# Fitting a helical minibinder to pyridoxamine 5'-phosphate oxidase

The surface covered by this minibinder, on pyridoxamine 5'-phosphate oxidase from Intrasporangiaceae, ran from a helix with exposed leucine and tryptophan side chains, across strands, to loops offering asparagines and backbone hydrogen bonds. All structures and binding changes here were computed predictions rather than experimental observations.

Target sequence: MTPPQDEKPHTGNFAELSETECEELLTHHAAGRVGFMAGEGPQILPVTYQYRAGRVIFRTSPNGPLAGLVRRTSVAFEIDAIDEQNKSGWSVLVLGFAEAMTHDQLLASAWETGPVPWADGARNLFIEIEPRKISGRAVTSATRG

Starting binder, 93 residues: SLQNKKIIKVLKKEEAAVNAILDKLNAEMEVALKKFVALKQMQVAGDGKGLTPAEIEEQLKAVSERIETLRKGIIENNIILTGIQEQIYYYEQ

Structure prediction before any mutation:
């Protein structure tokens, strides 16, 4: 016998985001997290990125921890915003393959972003993530309705 | 083992050499990317700063070819670096 679901209060409204809603969130944010398998196990590292032409694009140091993604690698990419005070938020998950950008994509990316001002050294290894699946969820504050 | 530590020292020397190559390629790519953006800005703005549209296009073609060469070099050397790092990890076990 399973307990009735209507006896367990729900603190908000859950919604599955459409792919279009996920893509709008990807377009309007600039930082996310890349998950990938490395020799010591799964790794999650932050990146600044752009979402362009249906792909997640970022630059990294050619001898840094993300540089191995030049070889086609199964990855996860995630963005979110959590408002703990209002018990609301959203997340978007991209599952796909990372690899080095092609020549044409690199030139387009460089033109649109320009050379990044030096903050922690040059990061001229260009990586793209080709999405295989984009999904997302949102939690909104409960309404009295 | 002591033999593994000797192998690791050789691999770390090779790792340092490849890192130096990548540092140089990365710096050259930065210069090439800056030139590419500057030439594109001239083309889009219609102000070649003394260059004709044909001259700008020729220089864009040349710098684009250099960027491709640097791109391939960075990828090739990164693959070599990753291989060295995997070997170091293996011998550290």
């Amino acid at each position: 016998m399973t307990p009735p679901q209507d006896e367990k209060p729900h603190t908000g409204n859950f919604a599955e985001l459409s792919e279009t809603e996920c893509e709008e969130l990807l377009t309007h944010h600039a930082a996310g997290r890349v998950g990938f398998m490395a020799g010591e196990g799964p790794q999650i590292l932050p990146v600044t990125y752009q979402y362009r032409a249906g792909r997640v694009i970022f630059r990294t140091s050619p001898n840094g921890p993300l540089a191995g993604l030049v070889r086609r690698t199964s990855v996860a990419f995630e963005i979110d915003a959590i408002d703990e005070q209002n018990k609301s938020g959203w997340s978007v998950l991209v599952l796909g393959f990372a690899e080095a950008m092609t020549h044409d994509q690199l030139l387009a990316s460089a033109w649109e972003t320009g050379p990044v001002p030096w903050a922690d050294g040059a990061r001229n290894l260009f990586i793209e993530i080709e999405p295989r699946k984009i999904s997302g969820r949102a939690v909104t504050s409960a309404t009295r309705g | 083992s002591l033999q593994n530590k000797k192998i690791i020292k050789v691999l770390k020397k090779e790792e340092a050499a490849v890192n130096a190559i990548l540092d140089k390629l990365n710096a050259e790519m930065e210069v090439a990317l800056k030139k590419f953006v500057a030439l594109k800005q001239m083309q889009v703005a219609g102000d070649g700063k003394g260059l004709t549209p044909a001259e700008i296009e020729e220089q864009l073609k040349a710098v684009s070819e250099r960027i491709e060469t640097l791109r391939k070099g960075i990828i090739e050397n990164n693959i070599i670096l990753t291989g060295i790092q995997e070997q170091i990890y293996y011998y550290e076990q």

The binder's first helix stretched from target Asn63 past Asn124 to Trp111, and its second returned past target His103 toward target Arg71. Each mutant carried two script-chosen binder mutations and was compared with the incumbent, the best design so far.

## 1. N19D + I67M

N19D + I67M was predicted to impair binding severely. Binder Asn19 had hydrogen-bonded to target Asn63, while Ile67 had rested against target His103 and Leu107. The mutant could not be placed reliably, so the fate of those contacts was unknown.

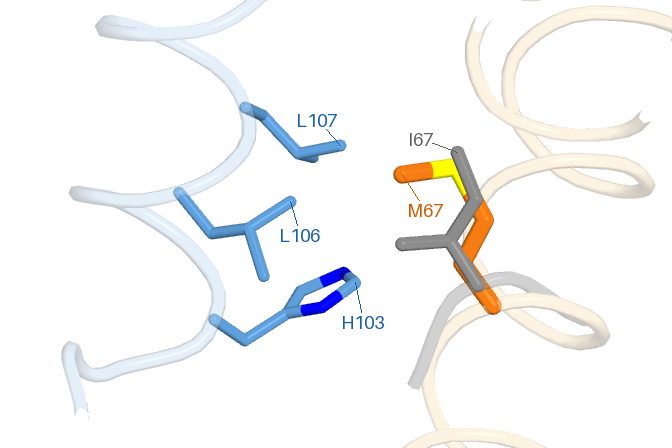
I67M overlaid on the incumbent's pose near target His103, Leu106 and Leu107, with the old side chain gray, the new one orange and target residues blue. In every panel, a dashed line is a polar contact in that particular model; the text goes by what most predictions agree on, which may be fewer bonds.

## 2. S64E + R71Y

S64E + R71Y left predicted affinity about level. Binder position 64 traded a backbone hydrogen bond with target His103 for packing against Leu107. Binder Arg71 had bonded to the target's Met101 backbone; tyrosine reached the Phe126 backbone instead and lay against Leu106 and Leu125. Gains and losses may have balanced.

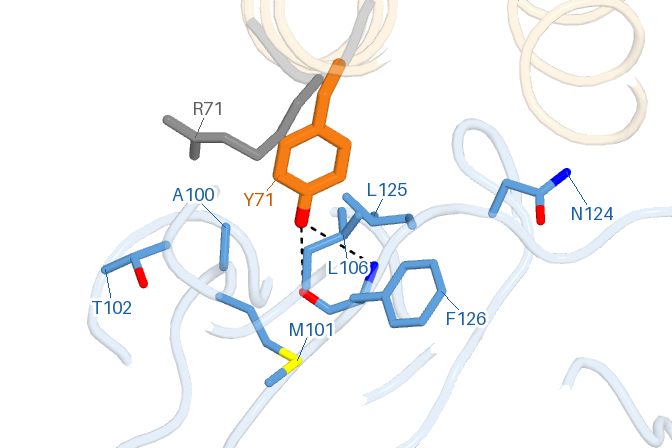
R71Y among target Met101, Leu106, Leu125 and Phe126.

## 3. F36D + E68Y

F36D + E68Y was a far poorer predicted binder, with no dependable pose. Binder Phe36 had covered target Leu107, and Glu68 had hydrogen-bonded to target His103. Putting a charge against leucine was a plausible cost, although the bulky tyrosine could also have contributed.

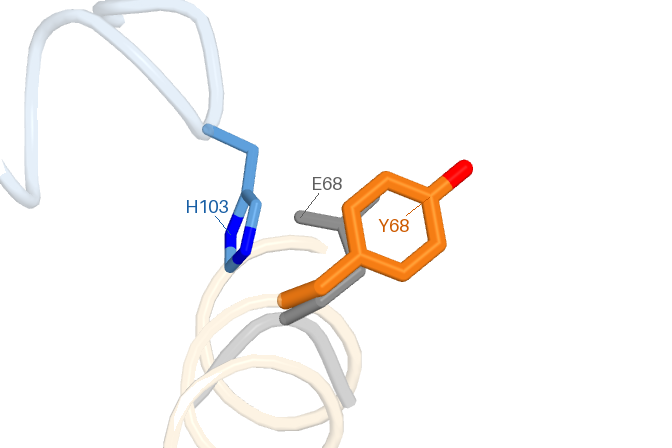
E68Y beside target His103, overlaid on the incumbent's pose.

## 4. R71Q + I79L

R71Q + I79L was predicted to be harmless, though no improvement. Binder Gln71 kept the hydrogen bond to the target's Met101 backbone and the packing against Leu106, while Leu79 met target Arg71 as isoleucine had. A positive charge at binder position 71 therefore seemed dispensable.

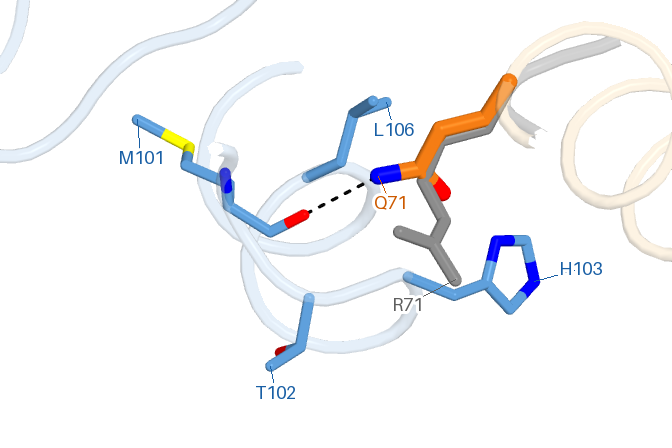
R71Q near target Met101, Thr102, His103 and Leu106.

## 5. N26S + R71K

Predicted affinity decreased sharply with N26S + R71K. Binder Asn26 had hydrogen-bonded to target Ala122 and Asn124, and binder Arg71 to target Met101. Serine may have been too short to sustain the loop bonds, but no trustworthy pose emerged, and lysine's share was unresolved.

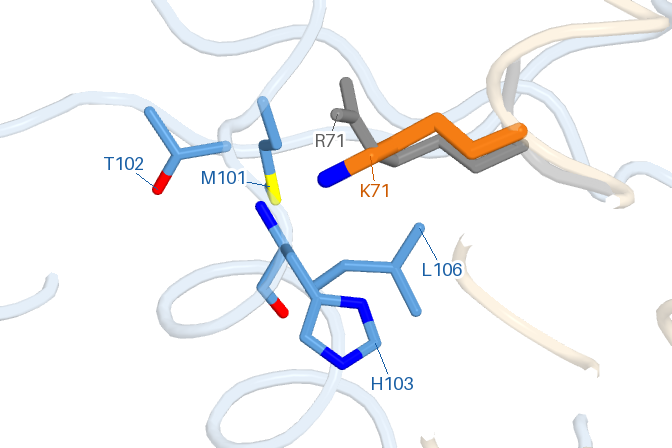
R71K overlaid on the incumbent's pose near target Met101 and Leu106.

## 6. L33Q + I75E

L33Q + I75E was far inferior by the score. Binder Leu33 had nestled against target Asn124 and Phe126, and Ile75 against target Ala100. The mutant's placement was uncertain, but burying polar groups costs them their water, which these sites probably could not repay.

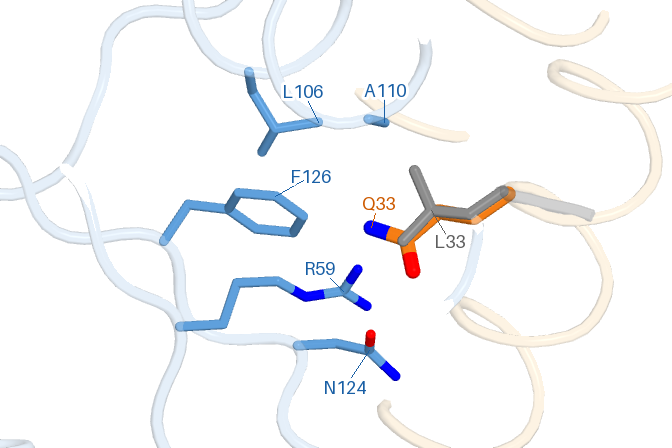
L33Q overlaid on the incumbent's pose near target Arg59, Asn124 and Phe126.

## 7. D23E + E86M

D23E + E86M was predicted to be harmful. Binder Asp23 had hydrogen-bonded to target Asn63, which the longer glutamate only grazed. Binder Met86 gave up the salt bridge to target Arg71 and found no lasting partner. Either lost polar contact could have explained the decline.

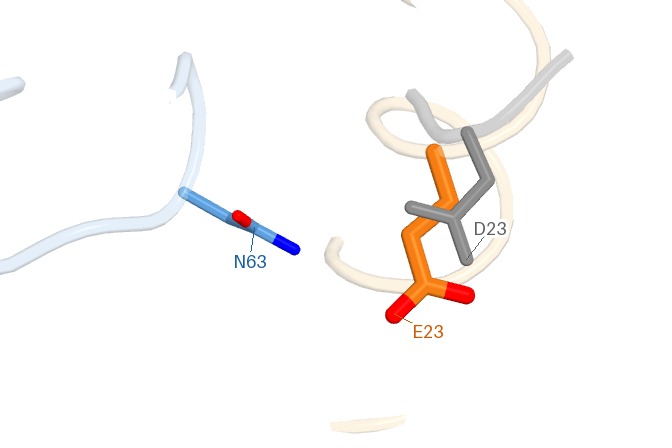
D23E beside target Asn63.

## 8. M29H + R71H

M29H + R71H greatly decreased predicted affinity. Binder Met29 had leaned on target Asn124, which histidine merely brushed. Binder His71 retained the bond to target Met101, but hydrogen bonds disappeared from binder Asp23, Asn26 and Glu68. Despite a new one from Ser64 to target His103, the fit seemed broadly disturbed.

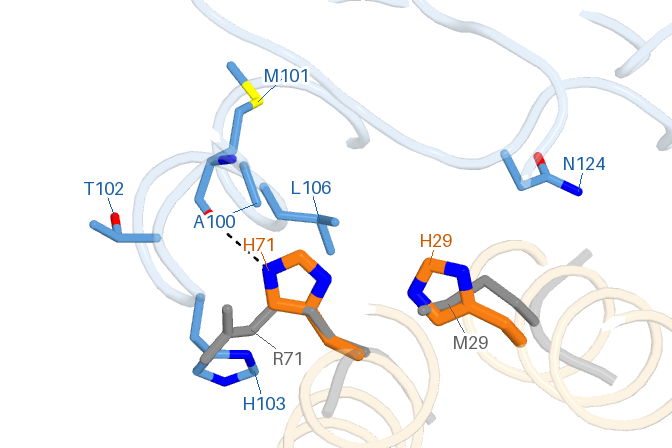
R71H and M29H with target Met101, Leu106 and Asn124.

## 9. Q41R + V44A

Q41R + V44A made little difference to predicted binding. Both binder positions packed against target Trp111 before and after. That broad ring apparently accepted quite different neighbors along this stretch of the first helix.

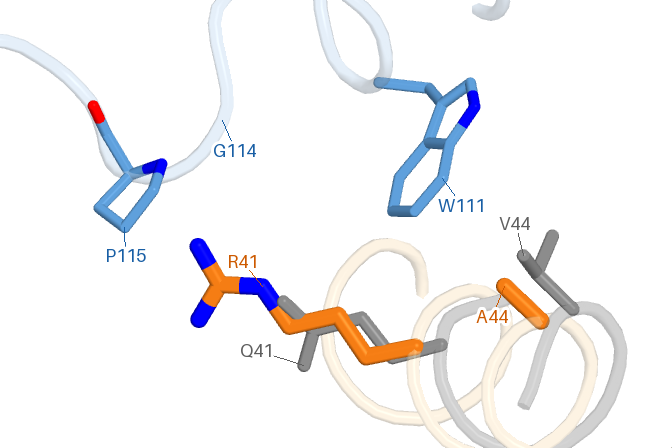
Q41R and V44A near target Trp111, Gly114 and Pro115.

## 10. E68D + L81F

By the score, E68D + L81F roughly matched the incumbent. The shorter binder Asp68 still touched target His103 but lost its hydrogen bond, while binder Ser64 gained one there, perhaps compensating. Binder Phe81 took over leucine's packing against target Asn63.

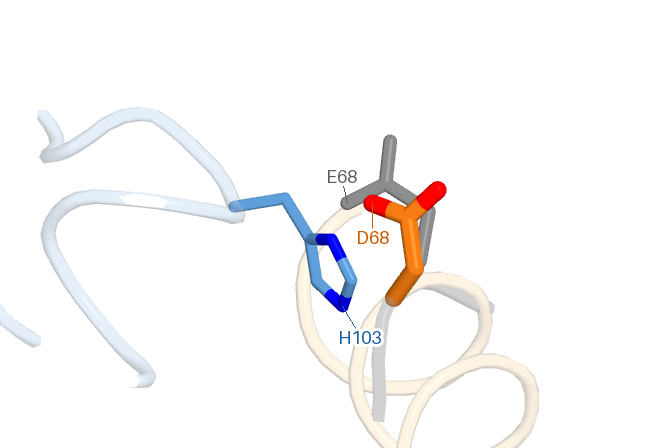
E68D beside target His103.

## 11. K40Y + R71S

K40Y + R71S gave a poorer predicted binder. Binder Tyr40 preserved contact with target Trp111, but Ser71 lost the bond to target Met101 and scarcely reached Leu106. Serine's short reach seemed the likelier cause, though binder Val37 also parted from target Pro115.

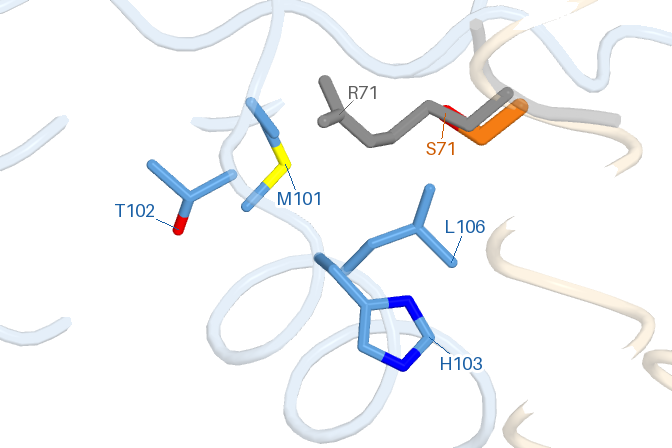
R71S with target Met101, Thr102, His103 and Leu106.

## 12. M29W + V44L

M29W + V44L was predicted to be very harmful and yielded no convincing arrangement. Binder Met29 had contacted target Asn124, and Val44 target Trp111. Both replacements were larger, so crowding, especially from tryptophan, was a possible explanation.

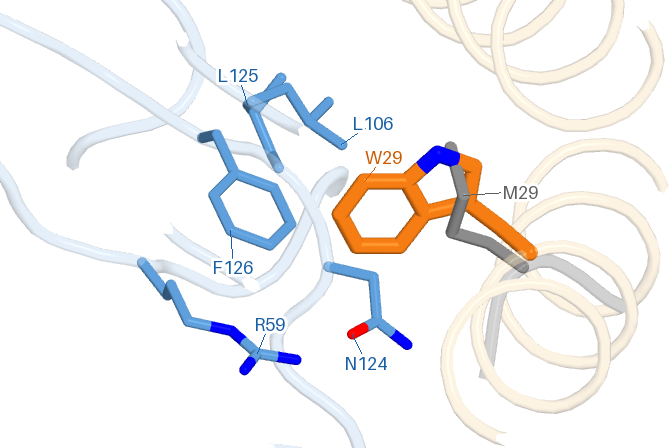
M29W overlaid on the incumbent's pose near target Leu106, Asn124 and Phe126.

## 13. E68Q + I75L

With E68Q + I75L, predicted affinity decreased steeply. Binder Glu68 had bonded to target His103, and Ile75 had sat against target Ala100. Those contacts did not explain so large a penalty for conservative mutations, and the mutant had no reliable pose to inspect.

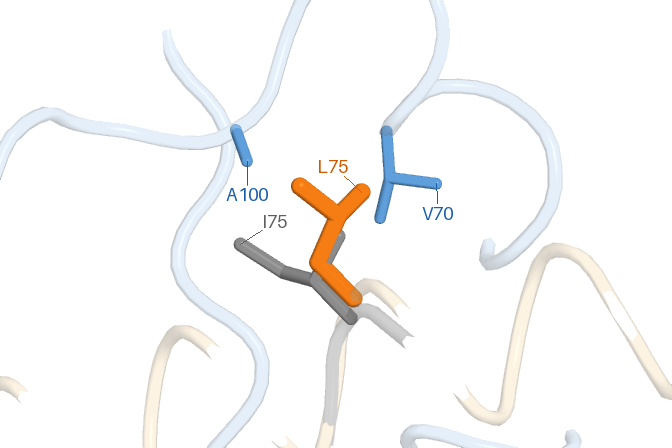
I75L overlaid on the incumbent's pose beside target Val70 and Ala100.

## 14. N26D + I74M

N26D + I74M was predicted to improve binding and replaced the starting design as the incumbent. Binder Asp26 kept the hydrogen bonds with target Asn124, though it lost the one to Ala122. Binder Ile74 had only skimmed target Pro62 and Asn124, whereas methionine packed against both.

The longer, flexible side chain may have filled a gap, and aspartate may have been a stronger hydrogen-bond acceptor. Neither was tested alone, and both were carried forward.

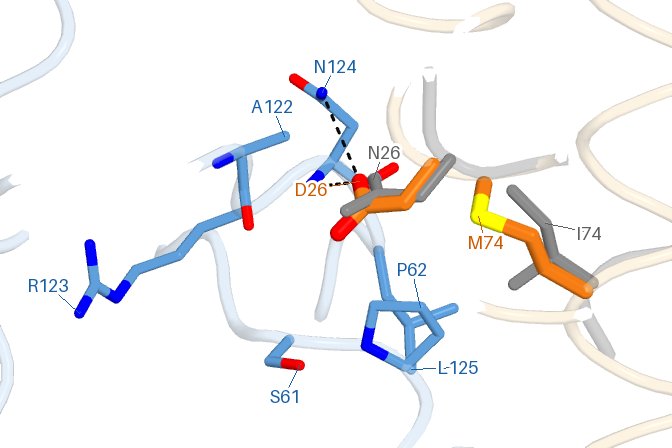
N26D and I74M among target Pro62, Ala122, Asn124 and Leu125.

## 15. L22A + E30L

L22A + E30L was predicted to be neutral against the new incumbent. Binder Ala22 still met target Pro62 and Asn63, while position 30 only brushed the target with either side chain. Little contact changed, and the incumbent stayed.

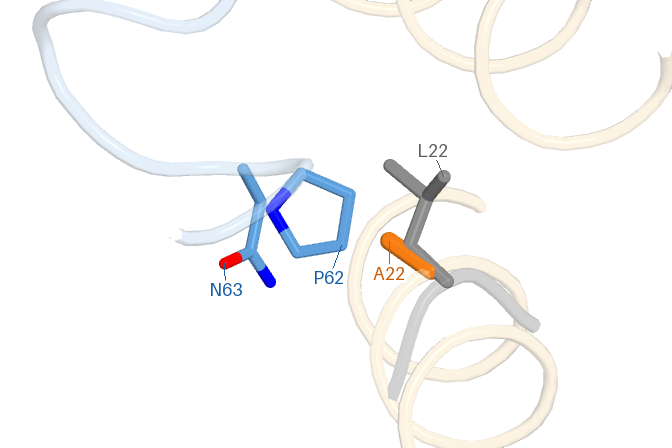
L22A beside target Pro62 and Asn63.

## 16. L33R + L81I

L33R + L81I was a much poorer predicted binder. Binder Arg33 kept contact with target Phe126 and hydrogen-bonded to Asn124, but brought its positive charge close to target Arg59, probably causing repulsion. Binder Ile81 lost leucine's contact with target Asn63, and binder Gln41 and Val44 came away from target Trp111.

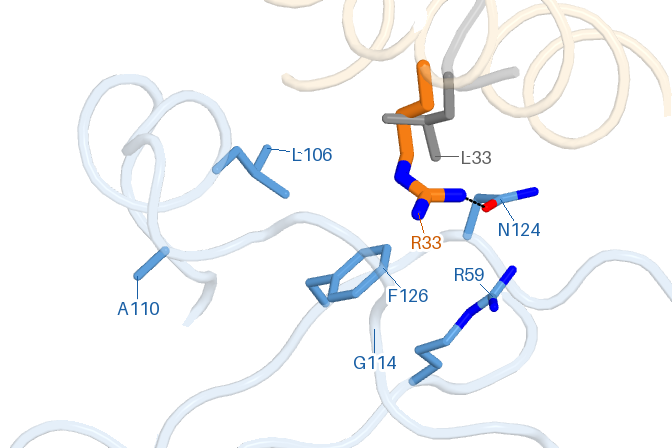
L33R near target Arg59, Asn124 and Phe126.

## 17. E30Y + I67R

E30Y + I67R was predicted to impair binding heavily, leaving no credible pose. Binder Glu30 had made only glancing contacts, whereas Ile67 had packed against target His103 and Leu107. A long, charged side chain in that partly hydrophobic spot was the more obvious suspect, though tyrosine could not be cleared.

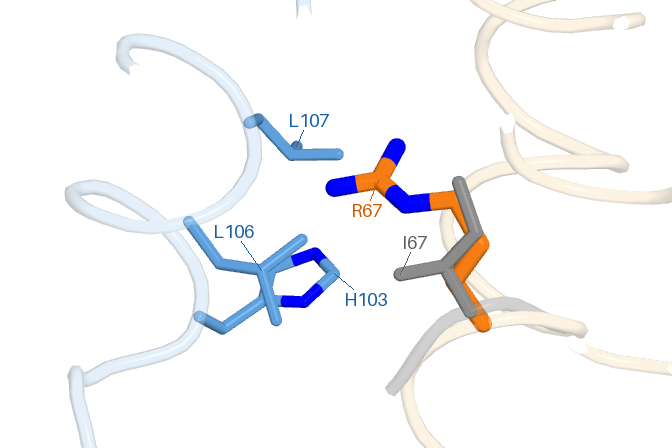
I67R overlaid on the incumbent's pose near target His103, Leu106 and Leu107.

## 18. V37I + N78A

V37I + N78A was superior by the score and became the incumbent. Binder Ile37, one carbon larger than valine, stayed against target Trp111 and exchanged Pro115 for Ala110. Binder Ala78 surrendered a hydrogen bond to the target's Pro62 backbone and most of its contact with Ala67.

Elsewhere, binder Ile79 gained packing against target Val70, and binder Tyr89 against target Gly39 and Glu40. The smaller alanine may have let the second helix settle differently, but the two mutations' contributions could not be separated.

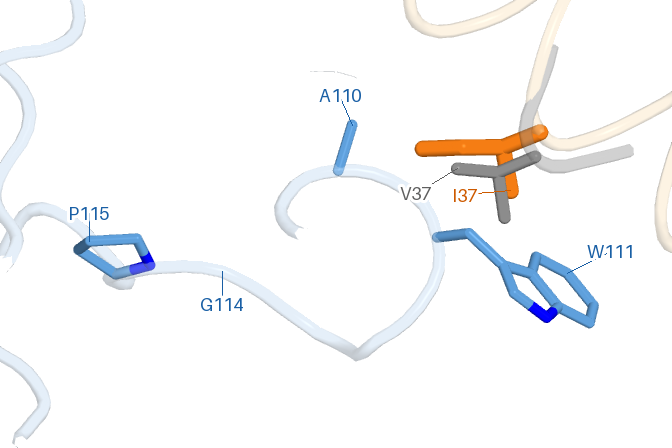
V37I among target Ala110, Trp111, Gly114 and Pro115.

## What this target wants from a binder

The best design carried N26D + V37I + I74M + N78A and was a far better predicted binder than the start.

Final sequence: SLQNKKIIKVLKKEEAAVNAILDKLDAEMEVALKKFIALKQMQVAGDGKGLTPAEIEEQLKAVSERIETLRKGMIENAIILTGIQEQIYYYEQ

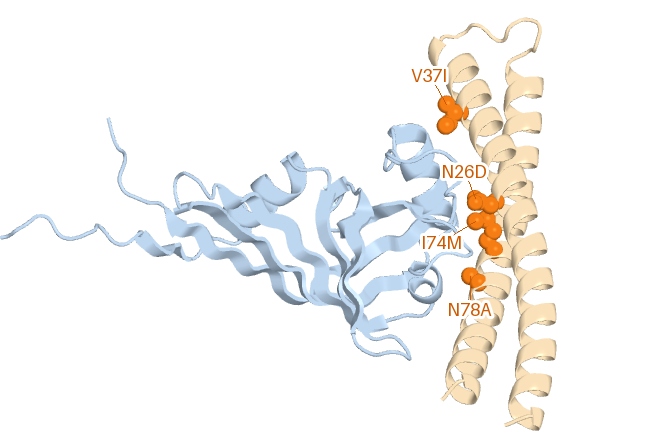
The final complex, with the target pale blue, the binder pale orange and side chains that differ from the start as orange spheres.

The predictions favored a hydrophobic core to the interface: binder Leu33 against target Phe126, Phe36 and Ile67 against target Leu107, Ile37 against target Trp111, Met74 against target Pro62, and Ile75 against target Ala100.

Around it, they favored well-placed polar partners: binder Asp26 for target Asn124, Asn19 and Asp23 for target Asn63, and Glu86 for target Arg71. Binder position 71 appeared to suit arginine, glutamine or tyrosine, each reaching the target backbone, although that bond did not rescue the histidine mutant. Binder positions 22 and 41 tolerated change, and position 78 could do without its hydrogen bond.

With the caution that mutations always came in pairs, the predictions argued against charged or polar replacements in the hydrophobic core, particularly a positive charge near target Arg59. They also disfavored rings at binder position 29 and serine at positions 26 and 71.